# Walking a two-helix binder across a 14-3-3 surface

The target is a 14-3-3 domain-containing protein from the alga *Gonium pectorale*; the sequence shown may be one domain of it. The 14-3-3 family is best known for binding phosphorylated partner proteins.

Target sequence: MKADCYRYLAEYKVDVAKQAAVNQALAAYTSAQEMANHLPTTNPVRLGLSLNFSVFWYSIMDEPLMACAVARSAYDQALGDLDTLNNDNYKDTAIIMMTLRNNLEQWISEMKGDDDANS

Starting binder sequence: QELSEEEEEQLVRKVAREFLEANDAAIAVANEILEERAESGEEDEDDEELEERLAEFLDNPELFYNIVSPYLQ

Computed backbone of the complex, before any changes:
């Protein structure tokens, strides 16, 4: 009986620490993204932040719909502004946009694969 | 209205700083997940998949460093 109580307390402390870390990460990403939204949509730091945030949702939070939403928003906005891109940053912009697109295709394929298995 | 080049540079540096803090917080989440699995002690068979997912995220820090570090000096 005492051993069961100690196990519950240890599990509770881990759950609380995890939730606090998640809340801190989400607050930090949200603050960074709100600030980055004042940069051009093709800015490599803005795109890189969105990429990092989308992979956080997918790989750490196991939230593929949120990951796709973040990645698609960033990719589509940058794609729409490509005609305004200057030569200084085009290489980094292109690399990050390709990564966003590749991640989206992979993540969507993994979700569709589940649907196909049920059909 | 458009930002001047100086205003954009200043903003990029602020975003780079916030990005670094967000990435550090995300790594802390990853570490809490690994501690959670270590506390359970009995779910080693799925550890490889979880470690691969976390490695994918941690591999992003190299891309992040190459993009962000020019603005952090």
């Amino acid at each position: 009986m005492k051993a069961d109580c100690y196990r519950y307390l240890a599990e509770y402390k881990v759950d609380v620490a995890k939730q606090a870390a998640v809340n801190q990460a989400l607050a930090a990403y949200t603050s960074a993204q709100e600030m980055a939204n004042h940069l051009p949509t093709t800015n490599p730091v803005r795109l890189g932040l969105s990429l990092n945030f989308s992979v956080f949702w997918y790989s750490i939070m196991d939230e593929p719909l949120m990951a796709c939403a973040v990645a698609r928003s960033a990719y589509d906005q940058a794609l729409g502004d490509l005609d305004t891109l200057n030569n200084d940053n085009y290489k980094d912009t292109a690399i990050i946009m390709m990564t966003l697109r590749n991640n989206l295709e992979q993540w969507i394929s993994e979700m569709k694969g589940d649907d196909d298995a049920n059909s | 209205q458009e930002l001047s080049e100086e205003e954009e540079e200043q903003l990029v540096r602020k975003v780079a700083r916030e990005f670094l803090e967000a990435n550090d917080a995300a790594i802390a989440v990853a570490n809490e997940i690994l501690e959670e699995r270590a506390e359970s002690g009995e779910e080693d068979e799925d550890d490889e998949e979880l470690e691969e997912r976390l490695a994918e995220f941690l591999d992003n820090p190299e891309l992040f460093y190459n993009i962000v570090s020019p603005y952090l000096q």

The structures were modelled, and changes in binding were judged by how a structure prediction model rated each interface, with nothing measured at the bench. Whether any of these designs really binds is unknown.

The starting design is a 73-residue minibinder that lies across the target's helices with two helices of its own. Helix 1 supplies most of the contacts. Near its start, Leu11, Val12 and Val15 cover the target's Met35, Leu39 and Val45. In its middle, Ala22 and Ala25 sit close to the target's Ala25, Ala28 and Tyr29. Further along, Val29 meets the target's Phe56 and Ile60, and Glu36 forms a salt bridge with the target's Lys18. Helix 2 adds Phe57 over the target's Val55, Phe56 and Ile60, then Ile67 and Tyr71 near the target's Val45.

Each variant below carries several mutations and is compared with the working design, the best one so far.

## Glu8Ala/Ala22Ser/Arg53Glu/Phe57Leu

On helix 1, Glu8 rested on the target's Pro40 and Ala22 on its Ala28 and Tyr29. On helix 2, Arg53 hydrogen-bonded to the backbone of the target's Ser59, while Phe57 covered Asn52, Val55, Phe56 and Ile60.

This variant was predicted to bind far more weakly, so the starting design remained the working design. The model settled on no reliable placement, which leaves the new contacts unreadable. Reversing the charge at Arg53 and losing the aromatic ring at Phe57 may both have contributed, but the blame cannot be divided.

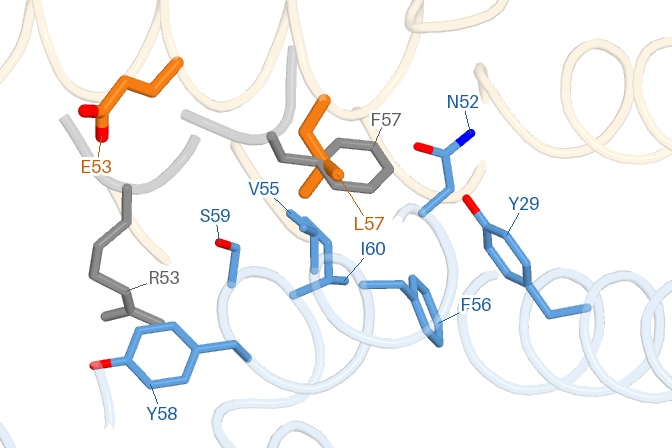
Phe57Leu and Arg53Glu near the target's Asn52, Phe56, Ser59 and Ile60, with the old side chains in gray, the new ones in orange and the target's residues in blue. In every panel, a dashed line is a polar contact in that particular model; a bond that most other predictions lack is treated as absent in the text.

## Val15Gly/Ala16Phe/Ala22Lys/Phe57Met

Val15 filled a greasy patch formed by the target's Met35, Ala36, Leu39 and Val45, and its neighbor Ala16 only grazed Val45. Ala22 and Phe57 held the contacts described above.

The predicted effect was strongly negative, and none of the mutations was kept. Again the binder had no dependable position on the target. Glycine has no side chain to fill Val15's patch, and lysine brings charge to a spot where alanine was small and neutral; either could have hurt.

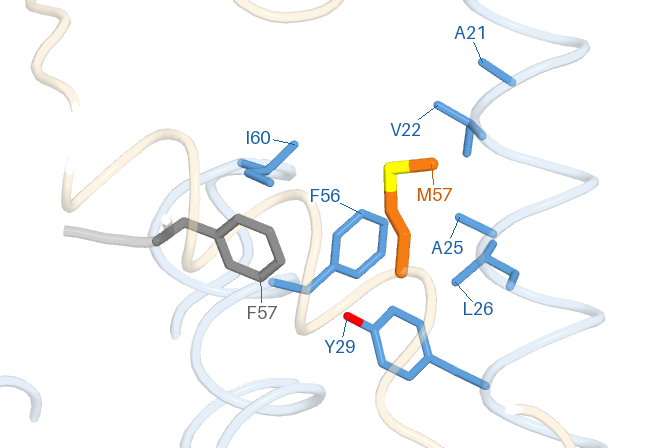
Phe57Met, with the variant laid onto the earlier design's pose, near the target's Val22, Tyr29, Phe56 and Ile60.

## Leu11Ile/Ala22Gly/Asn23Ala/Tyr71Asn

Leu11 touched the target's Met35, His38 and Leu39. Asn23, in the middle of helix 1, hydrogen-bonded to the target's Asn52, and Tyr71, late in helix 2, lay against Val45.

This variant was predicted to bind worse, and the working design stood. Ile11 kept only Leu39, Gly22 and Asn71 made glancing contacts, and Ala23 lost the hydrogen bond. Elsewhere, Glu18 lost its hydrogen bond to the target's Ser31. The likely common thread is side chains too small, or too short of polar groups, to replace what was removed.

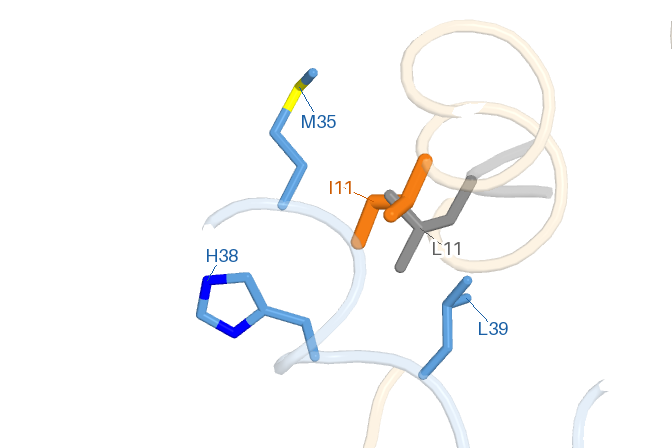
Leu11Ile beside the target's Met35, His38 and Leu39.

## Glu8Lys/Glu39Lys/Glu56Asn/Asn60Glu

These mutations shuffled charge around the rim. Glu8 rested on the target's Pro40. The other three made only light contacts: Glu39 with the target's Ala10 and Val14, Glu56 with Ser59, and Asn60 with Val55.

The combination was computed to be highly unfavorable and was dropped. With no trustworthy pose, the contacts cannot explain the result. The altered charge pattern is a possible cause, but no single mutation can be singled out.

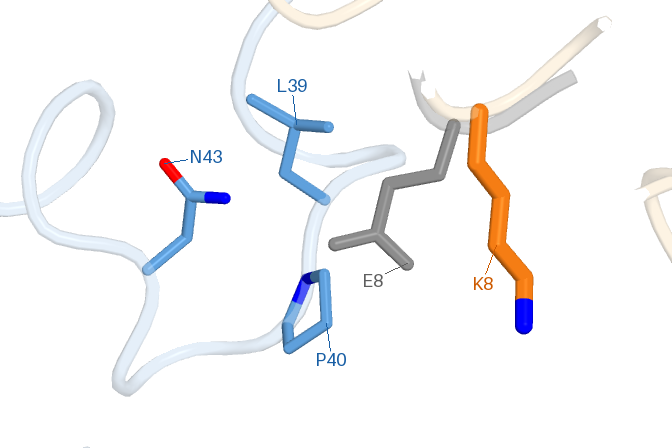
Glu8Lys near the target's Leu39, Pro40 and Asn43.

## Val15Tyr/Glu18Thr/Ala22Val/Asn60Ile

Val15 occupied its patch of Met35, Ala36, Leu39 and Val45 on the target. Glu18 hydrogen-bonded to Ser31 and lay along Ala32 and Met35. Ala22 faced Ala28 and Tyr29, and Asn60 skimmed Val55.

These changes were predicted to weaken binding, so they were not carried forward. Tyr15 gained a hydrogen bond to the target's His38 but kept only Met35 from the old patch. Thr18 lost the bond to Ser31, Val22 held its contacts, and Ile60 gained Asn52 and Val55. Tyrosine was probably too large for the space valine had filled.

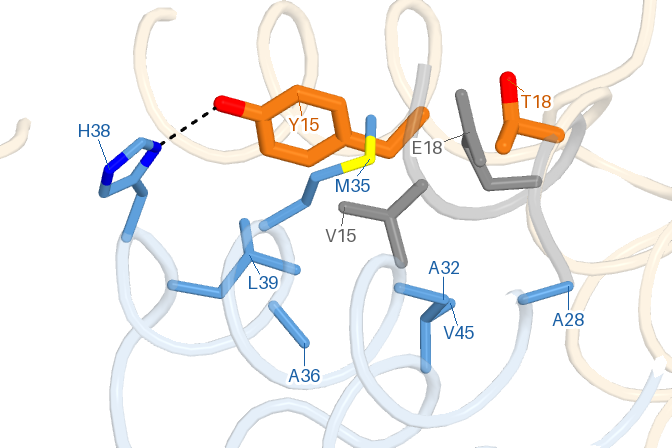
Val15Tyr and Glu18Thr near the target's Ala32, Met35, His38, Leu39 and Val45.

## Val12Ser/Ala26Gly/Pro61Val/Phe64Leu

Val12 touched the target's Leu39 and Val45, and Ala26 touched Tyr29 and Phe56. In helix 2, neither Pro61 nor Phe64 had a lasting contact with the target.

This variant was predicted to bind more tightly, and all four mutations entered the working design. Leu64 now reached the target's Gly48, Leu51, Asn52 and Ile96. Ser12 and Glu8 both hydrogen-bonded to Asn43, and Asn60 to Asn52. Gly26 and Val61 made only light contacts. The new greasy contact at Leu64 is a plausible contributor, though the four changes arrived together.

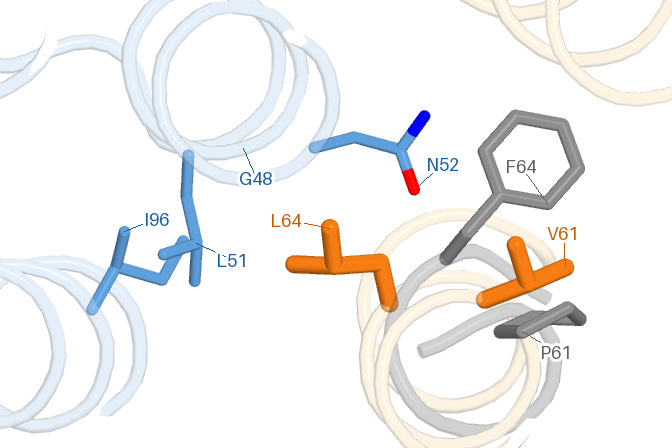
Phe64Leu and Pro61Val near the target's Gly48, Leu51, Asn52 and Ile96.

## Ala16Val/Ala25Leu/Ala30Glu/Leu64Phe

Ala16 grazed the target's Val45, Ala25 sat against the target's own Ala25, and Ala30 brushed Ile60. Leu64 held the contacts it had just gained, and this variant returned it to phenylalanine.

The predicted effect was negative, and Leu64 stayed. Phe64 touched only the target's Gly48. Val16, Leu25 and Glu30 each gained some contact, yet Tyr71 lost a hydrogen bond to the target's Asn89. The bulky ring at 64 seems to suit this groove less well than leucine, although the other mutations may share the cost.

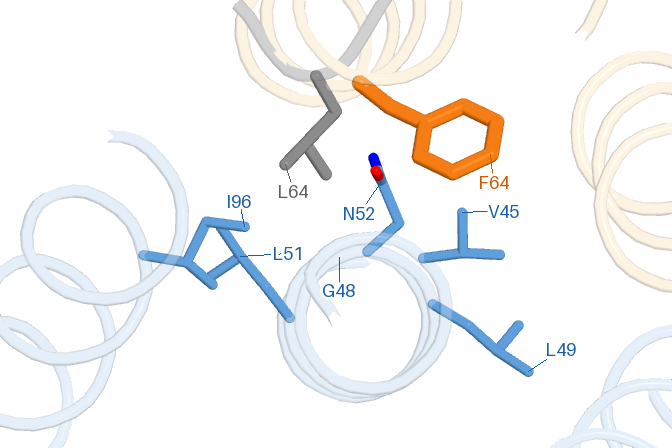
Leu64Phe near the target's Gly48, Leu51, Asn52 and Ile96.

## Glu18Lys/Phe19Ile/Ala22Ser/Ile33Glu

Glu18 lay along the target's Ala32 and Met35. Phe19 covered Gly48, Leu49 and Asn52, Ala22 met Ala28 and Tyr29, and Ile33 touched Ile60.

Predicted binding was essentially unchanged, and the working design was kept. Lys18 held the same contacts, while Ile19 retained only Leu49. Ser22 added a hydrogen bond to the backbone of the target's Ala28, and Glu33 formed a salt bridge with Lys18 of the target. These polar gains may have offset the lost greasy contact.

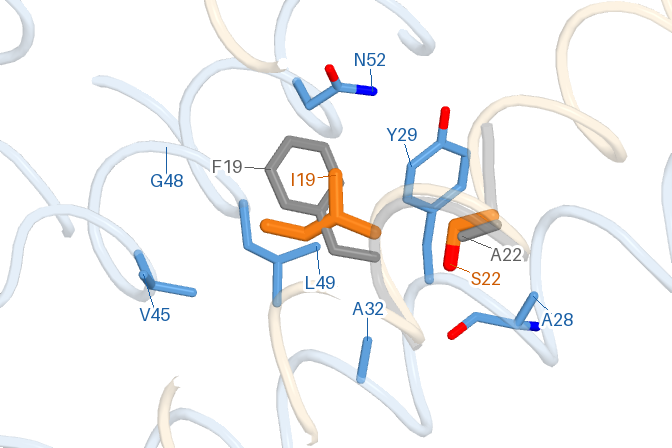
Phe19Ile and Ala22Ser near the target's Ala28, Tyr29, Gly48, Leu49 and Asn52.

## Phe19Met/Glu36Pro/Glu39Ser/Phe57Leu

Phe19 covered the target's Gly48, Leu49 and Asn52. Glu36 bridged to Lys18 while sitting near the like-charged Asp15, and Glu39 lay against Val14. Phe57 covered Val55, Phe56 and Ile60.

This variant was predicted to bind more weakly, and its mutations were set aside. Met19 preserved every contact of Phe19. Pro36, which carries no charge, lost the salt bridge, Ser39 lost touch with the target, and Leu57 no longer reached Phe56. The missing salt bridge and aromatic ring are reasonable suspects.

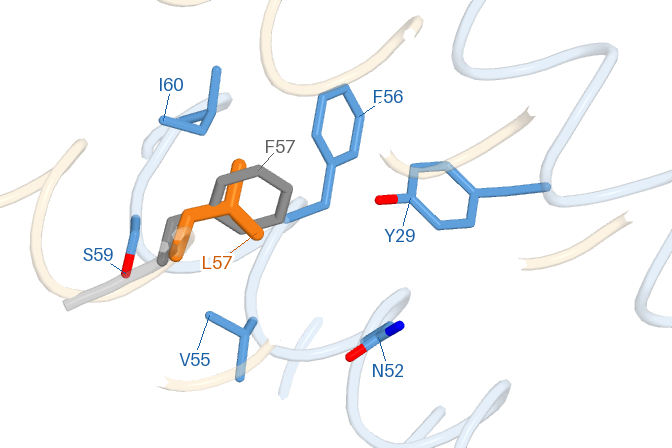
Phe57Leu near the target's Asn52, Val55, Phe56 and Ile60.

## Glu18Trp/Val29Tyr/Glu32Leu/Tyr71Trp

Glu18 lay along the target's Ala32 and Met35, and Val29 touched Ala21, Val22, Phe56 and Ile60. Glu32 rested on Ala17 and Lys18. Tyr71 touched Val45 and hydrogen-bonded to Asn89.

The model saw no meaningful difference, so nothing was adopted. Trp18 added the target's Ser31, Tyr29 exchanged Phe56 for Lys18, and Leu32 kept both old contacts. Trp71 gave up the hydrogen bond but rested on Pro44, Val45 and Asn89. Larger greasy surfaces probably compensated for the lost polar contact.

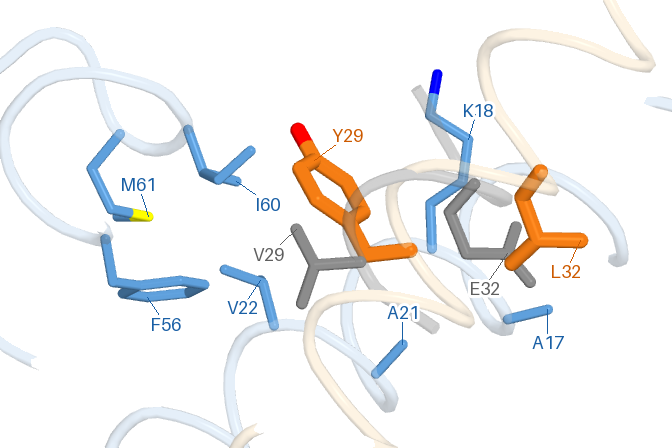
Val29Tyr and Glu32Leu near the target's Ala17, Lys18, Val22, Phe56 and Ile60.

## Ala25Met/Glu56Phe/Phe57Leu/Ile67Phe

The binder's Ala25 sat against the target's Ala25, and Glu56 skimmed Val55 and Ser59. Phe57 covered Val55, Phe56 and Ile60, while Ile67 touched Asp92 and Ile96.

Together these were computed to be unfavorable, and the working design did not change. Phe56 found new neighbors in the target's Tyr58, Asn103, Gln106 and Trp107, and Met25 and Phe67 also widened their reach. Leu57, however, kept only Val55, and Val29 lost Phe56. The added bulk perhaps came at the expense of the central greasy contacts.

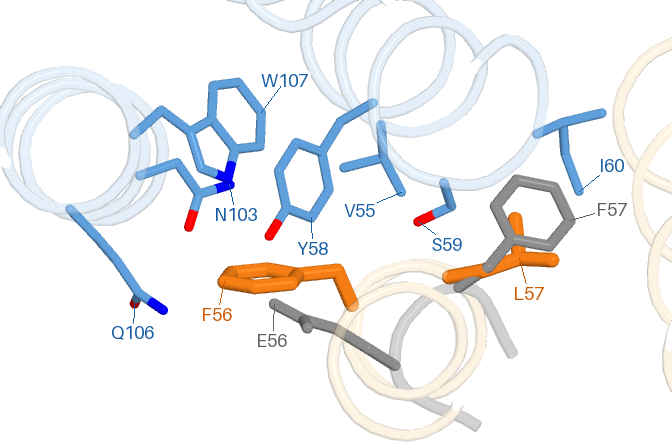
Phe57Leu and Glu56Phe near the target's Val55, Tyr58, Ile60, Gln106 and Trp107.

## Ala25Ser/Glu32Lys/Asn60Gly/Ile67Val

Ala25 and Ile67 held the contacts just described. Glu32 rested on the target's Ala17 and Lys18, and Asn60 hydrogen-bonded to Asn52 while touching Val55.

Predicted binding came out level, and the mutations were not taken up. Ser25 kept its contact, Lys32 kept only Lys18, Gly60 merely grazed Asn52, and Val67 exchanged Asp92 for Pro44. Ser25 and Val67 are modest changes in size, which may help explain the small net effect.

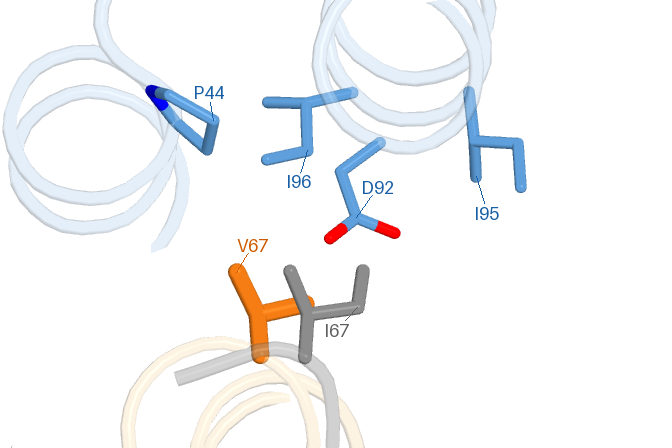
Ile67Val near the target's Pro44, Asp92 and Ile96.

## Glu9Lys/Glu18Ala/Asp24Glu/Ile33Leu

Glu18 lay along the target's Ala32 and Met35, and Ile33 touched Ile60. Glu9 and Asp24, also on helix 1, had no lasting contact with the target.

This variant was predicted to bind better, and all four mutations were carried forward. Ala18 touched only Ala32, Leu33 kept Ile60, and Lys9 and Glu24 stayed clear of the target. Asn60 even lost its hydrogen bond to Asn52. The contacts therefore do not explain the gain.

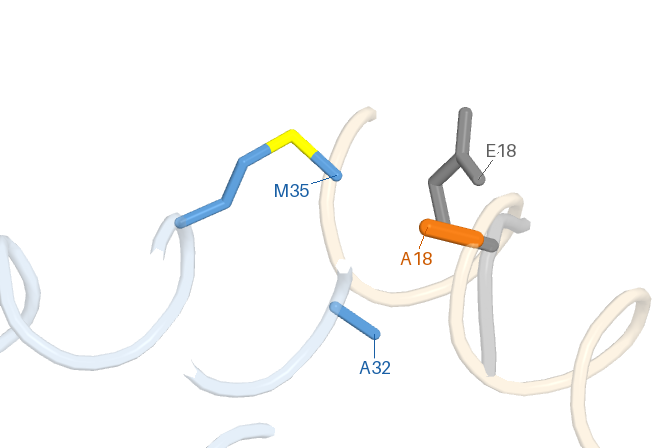
Glu18Ala near the target's Ala32 and Met35.

## Gln1Ser/Asn23Asp/Asn60Ser/Leu64Met

Gln1, in the loop before helix 1, did not touch the target. Asn23 hydrogen-bonded to the target's Tyr29 and Asn52, Asn60 touched Val55, and Leu64 covered Gly48, Leu51, Asn52 and Ile96.

These changes were predicted to strengthen binding, and all four joined the working design. Asp23 kept both hydrogen bonds and lay closer against Asn52. Ser60 kept Val55 and hydrogen-bonded to Asn52, Met64 matched all of leucine's contacts, and Ser1 remained free. The added polar contact at Ser60 may have helped, but its share is unknown.

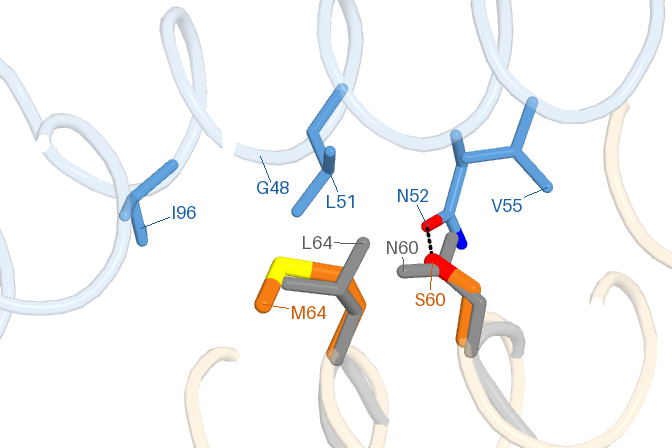
Leu64Met and Asn60Ser near the target's Gly48, Leu51, Asn52, Val55 and Ile96.

## Lys14Val/Asp23Tyr/Ala30Tyr/Tyr71His

Lys14 lay on the target's Met35, and Asp23 hydrogen-bonded to Tyr29 and Asn52. Ala30 brushed Ile60. Tyr71 touched Pro44 and Val45 and hydrogen-bonded to Asn89.

The variant was predicted to bind worse and was not adopted. Val14 and Tyr23 made only slight contacts, and both of Asp23's hydrogen bonds vanished. His71 kept Val45 alone, although Tyr30 settled on Ile60. The lost hydrogen bonds offer a likely, though shared, explanation.

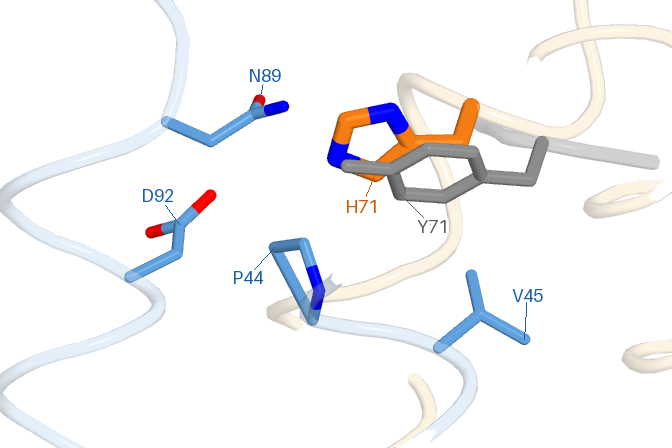
Tyr71His near the target's Pro44, Val45 and Asn89.

## Glu35Lys/Glu36Asp/Val61Ala/Met64Gln

Glu35 grazed the target's Val14. Glu36 touched Val14 and Lys18 and formed the salt bridge with Lys18. Val61 skimmed Asn52, and Met64 covered Gly48, Leu51, Asn52 and Ile96.

The predicted effect was negative, leaving the working design as it was. Asp36 lost the salt bridge yet remained near the like-charged Asp15. Gln64 kept Gly48 and Asn52 but lost Leu51 and Ile96, Lys35 lost contact, and Ala61 behaved like valine. Aspartate's shorter side chain and glutamine's polarity are the probable weaknesses.

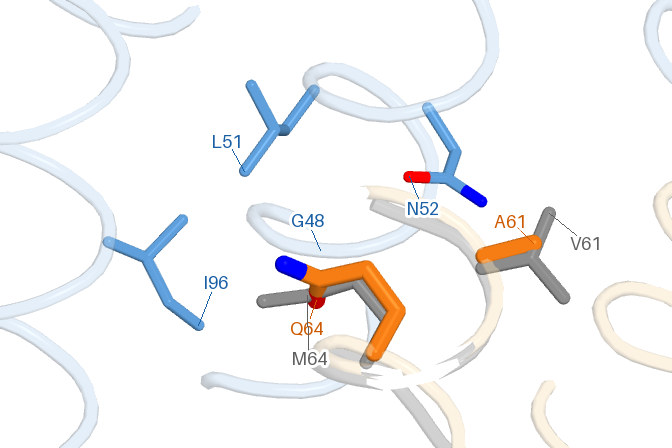
Met64Gln and Val61Ala near the target's Gly48, Leu51, Asn52 and Ile96.

## Val15Trp/Glu32Asp/Leu33Gln/Glu36Arg

Val15 filled the patch of Met35, Ala36, Leu39 and Val45 on the target. Glu32 rested on Ala17 and Lys18, Leu33 touched Ile60, and Glu36 held its salt bridge with Lys18.

This variant was predicted to bind far more weakly, and it was rejected. Trp15 hydrogen-bonded to the backbone of Met35 but lost Val45. Asp32 only skimmed Lys18, and Gln33 hydrogen-bonded to the backbone of Ile60. Arg36 still touched Lys18, but two positive charges cannot form a salt bridge, which probably contributed.

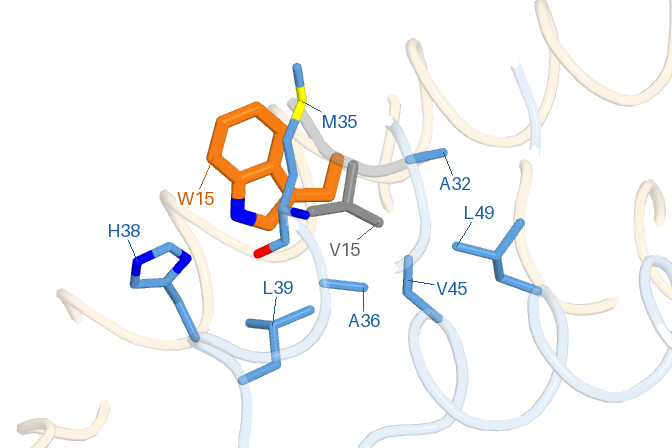
Val15Trp near the target's Met35, Ala36, Leu39 and Val45.

## The final design

The best design overall was the working design that included Gln1Ser/Asn23Asp/Asn60Ser/Leu64Met, together with the two sets of mutations accepted before it. It was predicted to bind far more tightly than the starting design.

Final binder sequence: SELSEEEEKQLSRKVARAFLEADEAGIAVANELLEERAESGEEDEDDEELEERLAEFLDSVELMYNIVSPYLQ

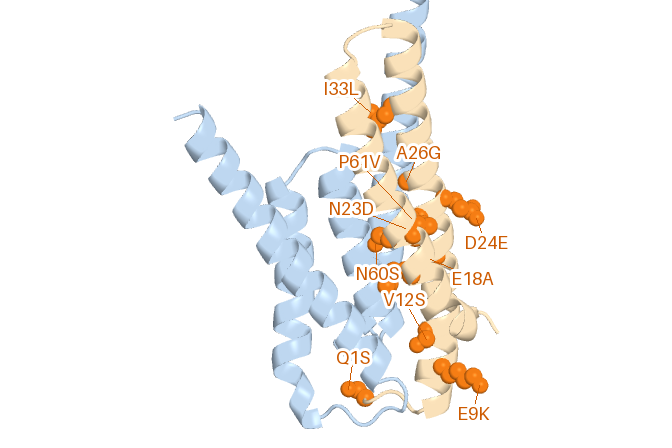
The whole final complex, with the target in pale blue, the binder in pale orange and the side chains that differ from the start shown as orange spheres.

## What this target wants from a binder

The predictions favor a greasy core with polar contacts around it. On helix 1, they favor valine at 15, against the target's Met35, Ala36, Leu39 and Val45; glycine, tyrosine and tryptophan all appeared in weaker variants. Positions 22 and 25 face a close-set surface and favor small side chains. Serine was tolerated at each in a variant that broke even, while larger residues appeared only in weaker ones.

On helix 2, phenylalanine is favored at 57, since every variant with leucine or methionine there fared worse, always alongside other changes. Position 64 favors leucine or methionine, which reach the target's Leu51 and Ile96; phenylalanine and glutamine did not. Position 71 favors a large aromatic residue, tyrosine or tryptophan, over asparagine or histidine.

Among polar positions, glutamate at 36 is favored for its salt bridge with the target's Lys18; proline, aspartate and arginine all lost it. Asparagine or aspartate at 23 can hydrogen-bond to the target's Asn52, and serine at 60 can too. Arg53, which in the final model also forms a salt bridge with the target's Asp62, is best left positive. Position 18 is more permissive: alanine was in an improved variant, and lysine and tryptophan were in neutral ones.

The predictions advise against bulk at 15, 22 and 25, loss of the acidic group at 36, and polar replacements at 64. Because the mutations were tested in groups, these are well-supported leads rather than isolated effects.